The target is a plasmid stabilization system protein from Flavobacteriaceae.

Target sequence: MRYKIELSQEAQIELDVNLCFFRAQDLELSKEFLEGFKRCLTFLATNPELFQKRYKEIRIVHFEEFKYSIHYVIHDKSVKILRILHQKQWY

Starting antibody Fv, numbered sequentially along each chain: VH: QVQLQQWGAGLLKPSETLSLTCAVYGGSFSGFLWSWIRQPPGKGLEWIGEISASGSTNYNPSLKSRVTMSVDTSKNQFSLKVSSVTAADTAVYFCARKGIISRYMDVWGKGTTVTVSS VL: QSVLTQPPSASGTPGQRVSISCSGSSSNIGSNSVWWYQQLPGTAPKLLIFLDFASPSGVPDRFSGSKSGTSASLAISGLRSEDEADYYCAAWDDSDDAVVFGTGTKVTVL

Predicted complex (target, then binder):
Amino acid sequence: MRYKIELSQEAQIELDVNLCFFRAQDLELSKEFLEGFKRCLTFLATNPELFQKRYKEIRIVHFEEFKYSIHYVIHDKSVKILRILHQKQWY
Amino acid sequence: QVQLQQWGAGLLKPSETLSLTCAVYGGSFSGFLWSWIRQPPGKGLEWIGEISASGSTNYNPSLKSRVTMSVDTSKNQFSLKVSSVTAADTAVYFCARKGIISRYMDVWGKGTTVTVSS
Amino acid sequence: QSVLTQPPSASGTPGQRVSISCSGSSSNIGSNSVWWYQQLPGTAPKLLIFLDFASPSGVPDRFSGSKSGTSASLAISGLRSEDEADYYCAAWDDSDDAVVFGTGTKVTVL
């Protein structure tokens, strides 16, 4: 069964901010970021347990092409995306 | 939470100019697009257009000749004008916040009913 | 201008699954993310689904979205009386440089 993907309010804002950042460089780059992000979400919708818990109940998957981390939790039938952080923001 | 409050004259005569204003509370005005959408009675949604905090606009081609949008960044407000109204412009008008790249409208005003008399 | 085609109505009994199709073109659904709105009578539209399948916080798990080619679908599982509303798909259209909405589907709970 697929998990439902939910984005937190913070993650929604972070998505828009990062999309604006990449569009300022190149519109095609912003599209690539969005499509890569959607591919990560699709993977999490089927295989969210493949990534180990890092702290508390929070798991992290790396969004390698762009050097971002997606922070999420699994709750019931849902994967809740908590944060979308650049690697330098997460140390 | 971001909230949108909208107001404007609800009853117009043909040939008048519709004028609506939307104020943004509890969030950033810059970094988003600000959109107007309308819905005639019993019908579907029609996107009118959008404006940025810098005043850059993009209008639905079907309405472009009659539509003007503006912003007042000192008040976190944006406005819609539709000139030369007819009965066909009778609708509920909504303002909404729109993502610049993601493009979906996530926060909506409650709507303003505009009636153009015959 | 472009429009996304939806069935005008759909119905089910409580607990059933209802699906709503949304048919577009390569310039909109085929190239861009799809999102879905619920509009309860007398209210503003509320975002249910964006990025084809994701939800904002607070949307019940019984709402799900999918996309294939130039078509999208919204599914409501475990149908409840409060789901009786109008539902609209939407996407950006690259050719019109505009948001296009679906024609709308009225869901009735029998």
């Amino acid at each position: 069964m697929r998990y439902k993907i939910e984005l937190s309010q913070e993650a929604q804002i972070e998505l828009d901010v990062n999309l604006c950042f990449f569009r300022a460089q190149d519109l095609e780059l912003s599209k690539e970021f969005l499509e890569g992000f959607k591919r990560c979400l699709t993977f999490l919708a089927t295989n969210p347990e493949l990534f180990q818990k890092r702290y508390k109940e929070i798991r992290i998957v790396h969004f390698e092409e762009f050097k971002y981390s997606i922070h999420y939790v699994i709750h019931d039938k849902s994967v809740k995306i908590l944060r979308i952080l650049h690697q330098k923001q997460w140390y | 939470q971001v909230q949108l409050q909208q107001w404007g004259a609800g009853l117009l005569k043909p040939s008048e100019t519709l004028s609506l204003t939307c104020a943004v509370y509890g969030g950033s005005f810059s970094g988003f697009l600000w959109s107007w959408i309308r819905q005639p009675p019993g019908k579907g949604l029609e996107w009118i257009g959008e404006i940025s905090a810098s005043g850059s606009t993009n209008y639905n081609p079907s309405l472009k000749s009659r539509v003007t949008m503006s912003v007042d960044t000192s008040k976190n407000q944006f406005s819609l004008k539709v000139s030369s109204v007819t009965a066909a412009d009778t609708a509920v008008y909504f303002c909404a916040r729109k993502g610049i790249i993601s493009r979906y409208m996530d926060v909506w005003g409650k709507g303003t009913t505009v009636t153009v008399s015959s | 201008q472009s429009v996304l085609t939806q069935p005008p109505s759909a119905s089910g009994t409580p607990g059933q699954r209802v699906s709503i199709s949304c048919s577009g073109s390569s310039s909109n659904i085929g190239s861009n993310s799809v999102w879905w709105y619920q509009q309860l009578p007398g209210t503003a539209p509320k975002l249910l689904i964006f990025l084809d399948f994701a939800s904002p916080s607070g949307v019940p798990d019984r709402f799900s979205g999918s996309k294939s080619g130039t078509s999208a679908s919204l599914a409501i599982s475990g149908l409840r009386s409060e789901d009786e509303a109008d539902y609209y798909c939407a996407a950006w259209d690259d050719s019109d440089d505009a948001v296009v909405f679906g024609t709308g589907t009225k869901v009735t709970v029998l």

Every structure here is predicted, and every binding outcome is inferred from those predictions rather than measured.

The first candidate carries light-chain Phe53Leu, in CDR-L2, and is predicted to strengthen binding greatly. Phenylalanine lies against target Ile5 and Leu41, whereas leucine meets target Met1 and Leu41. Elsewhere, heavy-chain Ile100 reaches target Arg23, and heavy-chain Ser102 loses its hydrogen bond to target Asp16. An aliphatic side chain may fit this hydrophobic patch more easily than a rigid ring. This candidate becomes the parent sequence.

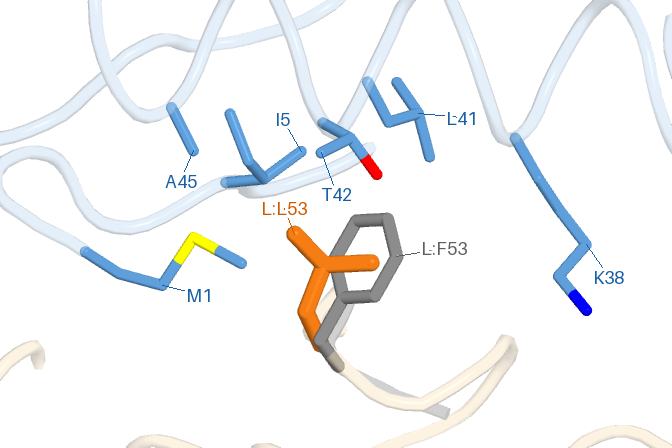
Light-chain Phe53Leu, with the old side chain gray, the new one orange, and target residues including Met1, Ile5 and Leu41 blue. In every panel, a dashed line is a polar contact in that particular model; the text goes by what most predictions agree on, which may be fewer bonds.

Pairing heavy-chain Ser102Thr with light-chain Ser33Asp is expected to enhance affinity. In CDR-H3, threonine's extra methyl group offers more surface, and the residue rests on target Leu34, which serine only grazes. In CDR-L1, aspartate turns a hydrogen bond with target Lys38 into a salt bridge, although light-chain Asp52 loses its own bridge to that lysine. Either mutation could account for the gain, and both are carried forward.

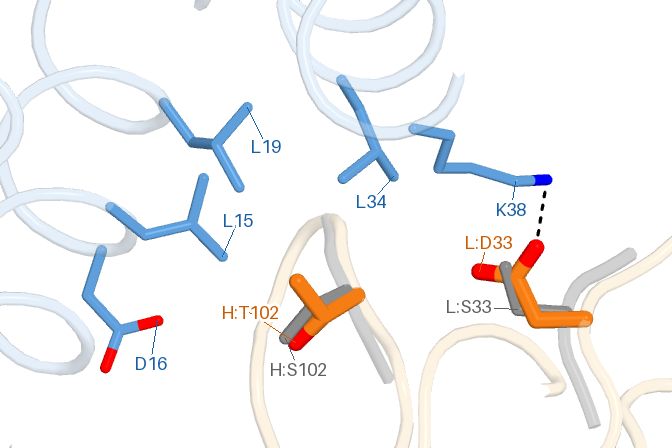
Heavy-chain Ser102Thr and light-chain Ser33Asp, with target Asp16, Leu34 and Lys38.

Light-chain Leu51Val together with light-chain Pro56Glu is predicted to weaken binding severely. In the parent sequence, Leu51 sits against target helix residues Phe37 and Lys38, while Pro56 skims target Glu6, Leu7 and Gln12. The candidate cannot be placed on the target with confidence, so its contacts are unknown. Valine's shorter reach, the loss of proline's rigidity and repulsion from target Glu6 are all possible causes. Neither mutation is kept.

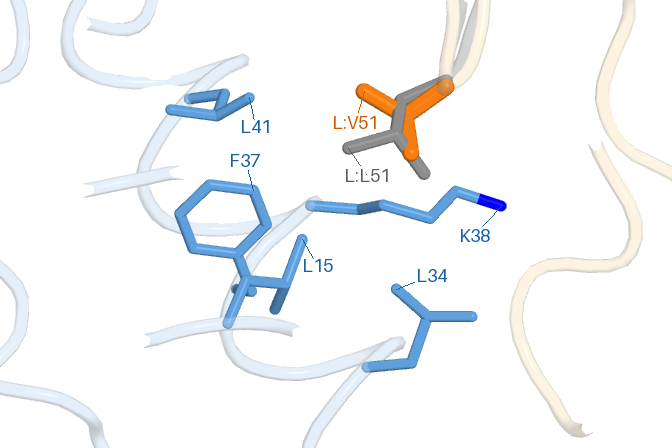
Light-chain Leu51Val, with target Phe37, Lys38 and Leu41.

With heavy-chain Phe32His, in CDR-H1, expected affinity is about the same. Phenylalanine leans on target Asp16, and the smaller, more polar histidine hardly reaches it. That contact seems to contribute little, and the parent sequence stands.

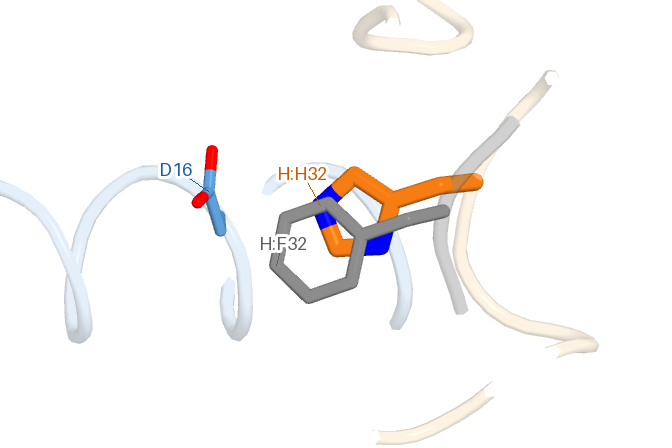
Heavy-chain Phe32His beside target Asp16.

A candidate combining heavy-chain Phe32Tyr and Thr102Tyr is expected to reduce affinity sharply. Tyr32 has little contact with target Asp16, while Tyr102 exchanges threonine's contact with target Leu34 for packing against Asp16 and Leu19 and a hydrogen bond to Asp16. Neighboring heavy-chain Ile101 loses touch with target Ser30. The large ring may displace CDR-H3, though the two mutations cannot be judged separately. Both are dropped.

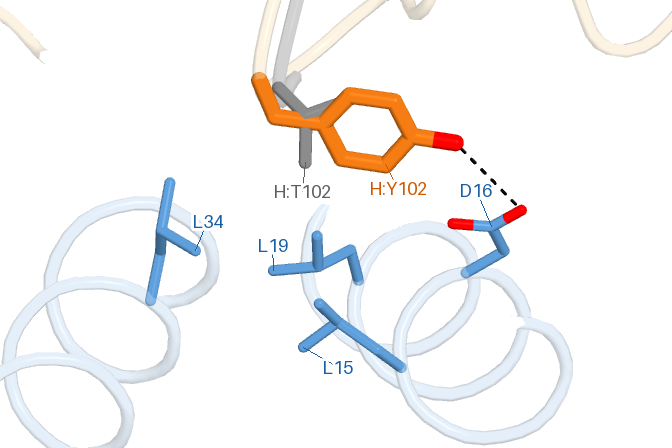
Heavy-chain Thr102Tyr, with target Asp16, Leu19 and Leu34.

Light-chain Asp33Glu and Leu51Tyr, made together, are predicted to weaken binding. Glutamate keeps the negative charge but loses the salt bridge to target Lys38, perhaps because its extra length misplaces the carboxylate. Tyrosine retains leucine's contacts with target Phe37 and Lys38 and adds Leu15, Leu34 and Leu41. Broader contact need not mean a better fit, and the parent sequence is retained.

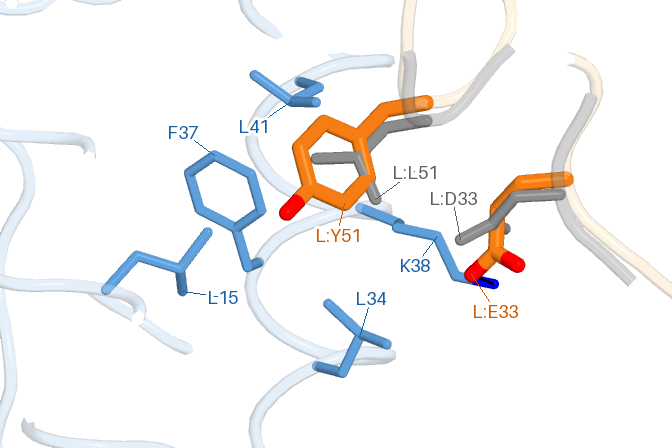
Light-chain Leu51Tyr and Asp33Glu, with target Leu15, Leu34, Phe37 and Lys38.

Predicted binding holds roughly steady when heavy-chain Ile100Phe accompanies heavy-chain Thr102Ser. Phenylalanine lies along target Arg23 as isoleucine does, and serine gives up most of the contact with target Leu34. Unless the two effects cancel, threonine matters little here, which hints that light-chain Ser33Asp supplies more of the earlier paired gain. The candidate is not adopted.

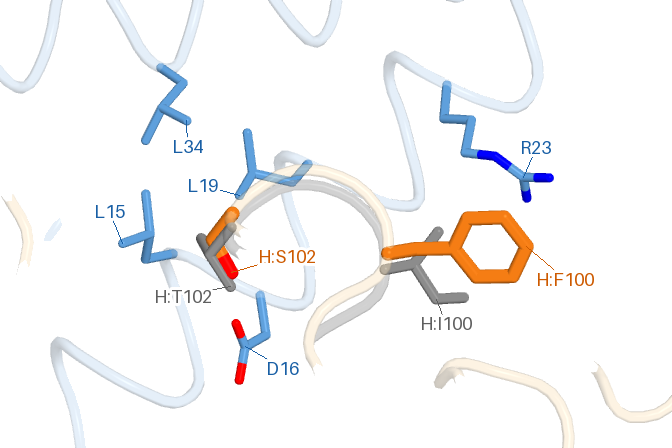
Heavy-chain Thr102Ser and Ile100Phe, with target Leu19, Arg23 and Leu34.

Heavy-chain Ile100Ala plus light-chain Ala54Met is expected to reduce affinity greatly. The shortened heavy-chain residue leaves target Arg23 for Asp16, while the lengthened light-chain residue leaves target Ile5 for Leu41 and Thr42. The whole antibody shifts, bringing CDR-H1 onto target Gln9 and pulling heavy-chain Ile101 off target Arg23 and Ser30. Crowding by methionine or the loss of isoleucine's bulk could be responsible, and neither mutation goes forward.

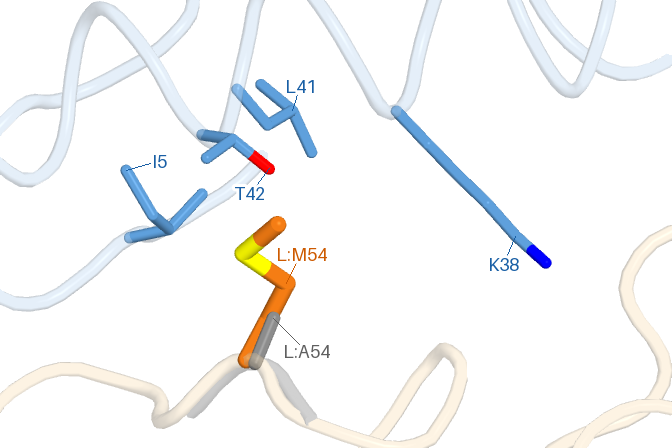
Light-chain Ala54Met, with the old binder overlaid on the new pose near target Ile5, Leu41 and Thr42.

Light-chain Asp33Ile leaves expected affinity essentially unchanged. Isoleucine cannot form aspartate's salt bridge, but it nestles against target Leu34 and Lys38, and light-chain Asp52 resumes pairing with the lysine. Nonpolar contact and a substitute charge partner apparently make up the difference. The parent sequence keeps its aspartate.

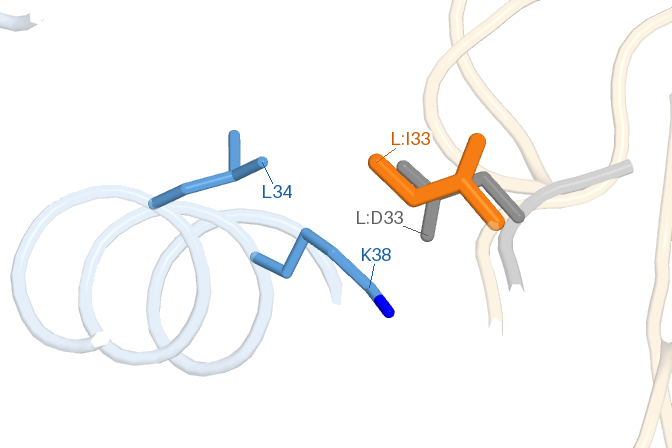
Light-chain Asp33Ile beside target Leu34 and Lys38.

The light-chain Leu53Pro candidate is predicted to weaken binding. Leucine contacts target Ile5 in the current parent sequence, and so does proline, so the contacts do not explain the loss. Proline restricts the backbone and lacks an amide hydrogen, either of which might disturb CDR-L2. Leucine stays.

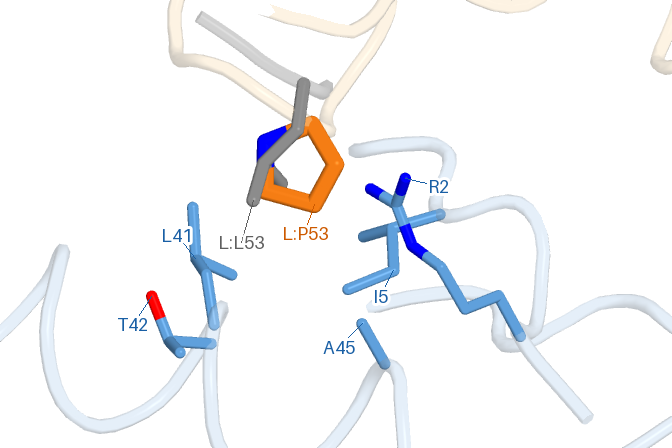
Light-chain Leu53Pro, with target Ile5, Leu41 and Thr42.

Introducing light-chain Ser55Tyr and Pro56Val is expected to reduce affinity substantially. Position 55 keeps its main-chain hydrogen bonds to the target strand at Ile5 and Leu7, but tyrosine merely rests against target Lys4, where serine makes a hydrogen bond. Valine, like proline, makes little contact. Light-chain Ala54 also loses target Ile5, and light-chain Asp61 loses its hydrogen bond to target Ser78. The added bulk or the missing proline may unsettle this segment, and both mutations are discarded.

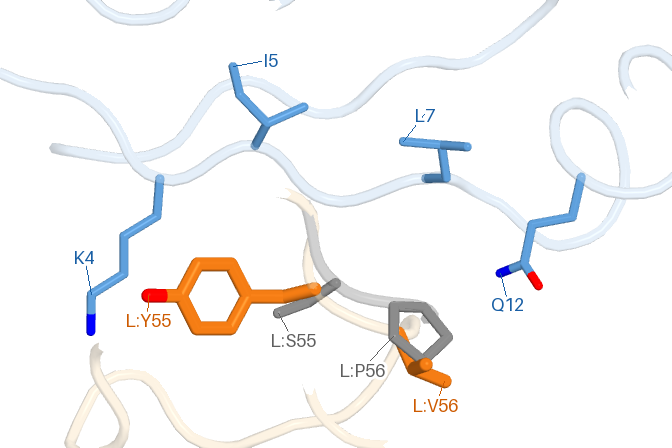
Light-chain Ser55Tyr and Pro56Val, with target Lys4, Ile5, Leu7 and Gln12.

Light-chain Leu53Tyr is predicted to weaken binding greatly. Tyrosine preserves the contact with target Ile5 and even adds hydrogen bonds to the side chain and backbone of target Thr42. Since phenylalanine also fares much worse than leucine, the likely lesson is that an aromatic ring suits this spot poorly, whatever its hydroxyl offers. Leucine is retained.

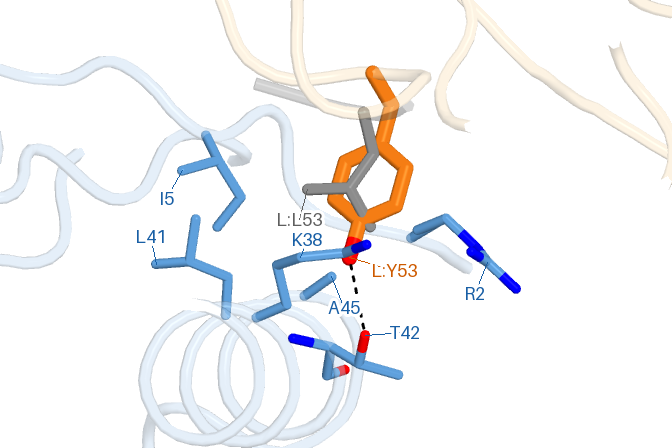
Light-chain Leu53Tyr, with target Ile5, Leu41 and Thr42.

Heavy-chain Gly99Phe, in CDR-H3, is expected to enhance affinity. Glycine has no consistent contact with the target, whereas phenylalanine covers Gln12, Ile13 and Asp16 on a target helix. Its neighbors adjust: heavy-chain Phe32 moves from target Asp16 to Ile13, and heavy-chain Ile100 trades target Arg23 for Cys20 and a main-chain hydrogen bond to Asp16. The ring appears to fill unused space along the helix. This candidate becomes the parent sequence.

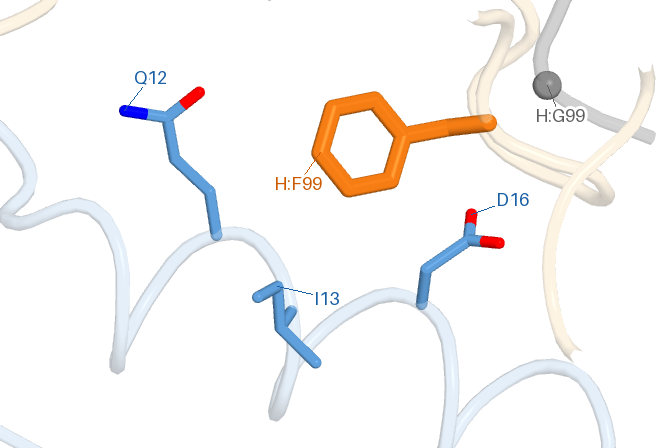
Heavy-chain Gly99Phe, with target Gln12, Ile13 and Asp16.

Made alone on this background, light-chain Leu51Tyr is predicted to weaken binding severely. Leucine now only brushes a largely hydrophobic target surface, while tyrosine presses on target Leu15 and Phe37. However, light-chain Asp52 loses its salt bridge to target Lys38, and light-chain Asp61 its hydrogen bond to target Ser78. The larger residue may gain its contacts by pushing other light-chain residues out of place, and it is not kept.

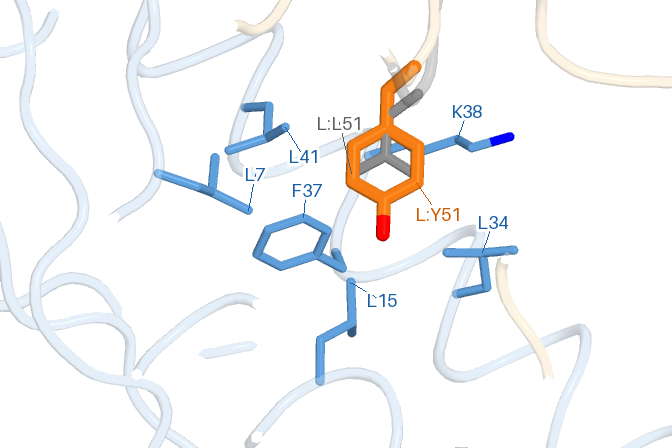
Light-chain Leu51Tyr, with target Leu15, Phe37 and Lys38.

No clear change in affinity is expected from light-chain Ser55Lys. Lysine replaces serine's hydrogen bond to target Lys4 with a salt bridge to target Glu6, and the backbone pairing with target Ile5 and Leu7 persists. One polar interaction seems to stand in for the other. The parent sequence keeps serine.

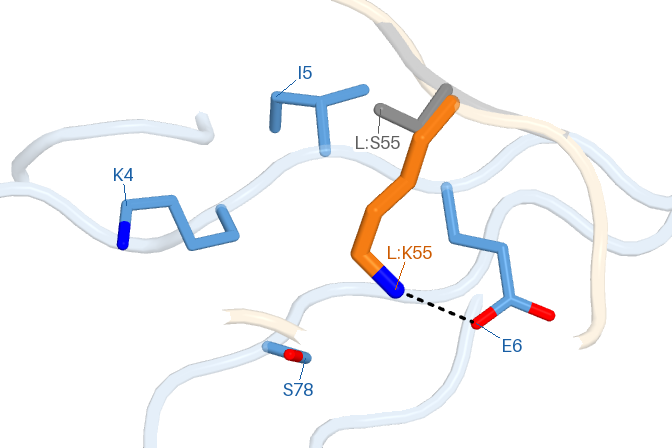
Light-chain Ser55Lys, with target Lys4, Ile5 and Glu6.

The framework mutation light-chain Phe50Leu is predicted to leave binding about the same. Leucine loses most of the ring's contact with target Leu7 and Gln12, but light-chain Leu51 and Ala54 settle against target Phe37 and Ile5, respectively, which may compensate. Phenylalanine remains.

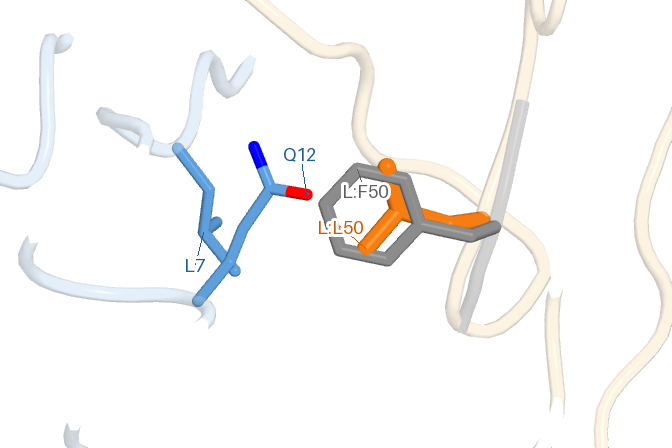
Light-chain Phe50Leu beside target Leu7 and Gln12.

The best design overall combines light-chain Ser33Asp and Phe53Leu with heavy-chain Gly99Phe and Ser102Thr. Its interface is modelled with confidence, and it is predicted to bind far more strongly than the starting antibody.

Its sequence: VH: QVQLQQWGAGLLKPSETLSLTCAVYGGSFSGFLWSWIRQPPGKGLEWIGEISASGSTNYNPSLKSRVTMSVDTSKNQFSLKVSSVTAADTAVYFCARKFIITRYMDVWGKGTTVTVSS VL: QSVLTQPPSASGTPGQRVSISCSGSSSNIGSNDVWWYQQLPGTAPKLLIFLDLASPSGVPDRFSGSKSGTSASLAISGLRSEDEADYYCAAWDDSDDAVVFGTGTKVTVL

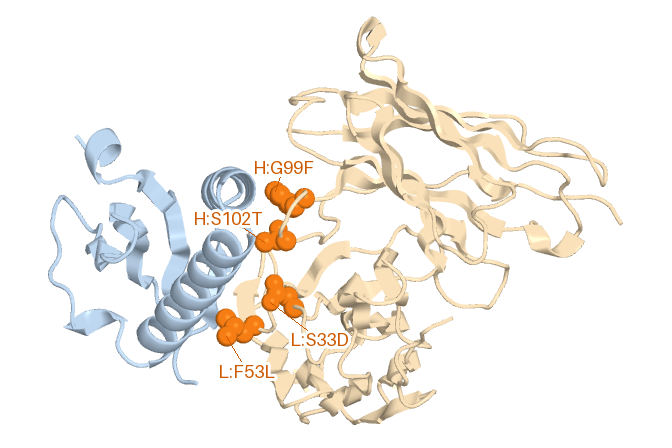
The whole final complex, with the target pale blue, the binder pale orange and the side chains that differ from the start as orange spheres.

The predictions favor a binder that engages both the target's Lys4 to Leu7 strand and its helices. Along the strand, light-chain position 55 pairs backbone to backbone with target Ile5 and Leu7, and either serine or lysine supplies a suitable polar side chain. Light-chain Ser57, Asp61 and the Phe63 backbone add hydrogen bonds to target Glu6, Ser78 and Lys4, respectively. Leucine is preferred at light-chain 53, against target Ile5, and is the safest choice at light-chain 51. Target Lys38 finds an acidic partner at light-chain 33 or 52, and isoleucine is tolerated at 33 when Asp52 takes that role.

On the target helix spanning Gln12 to Arg23, the models favor phenylalanine over glycine at heavy-chain 99. Hydrophobic residues follow at heavy-chain 100 and 101, then a small hydroxyl-bearing one at 102, with all three backbones hydrogen-bonding to target Asp16.

The predictions argue against aromatic residues or proline at light-chain 53, and against tyrosine at light-chain 51. Tyrosine at heavy-chain 102 or light-chain 55, methionine at light-chain 54, alanine at heavy-chain 100 and replacement of light-chain Pro56 also look risky, although each appears only alongside another mutation.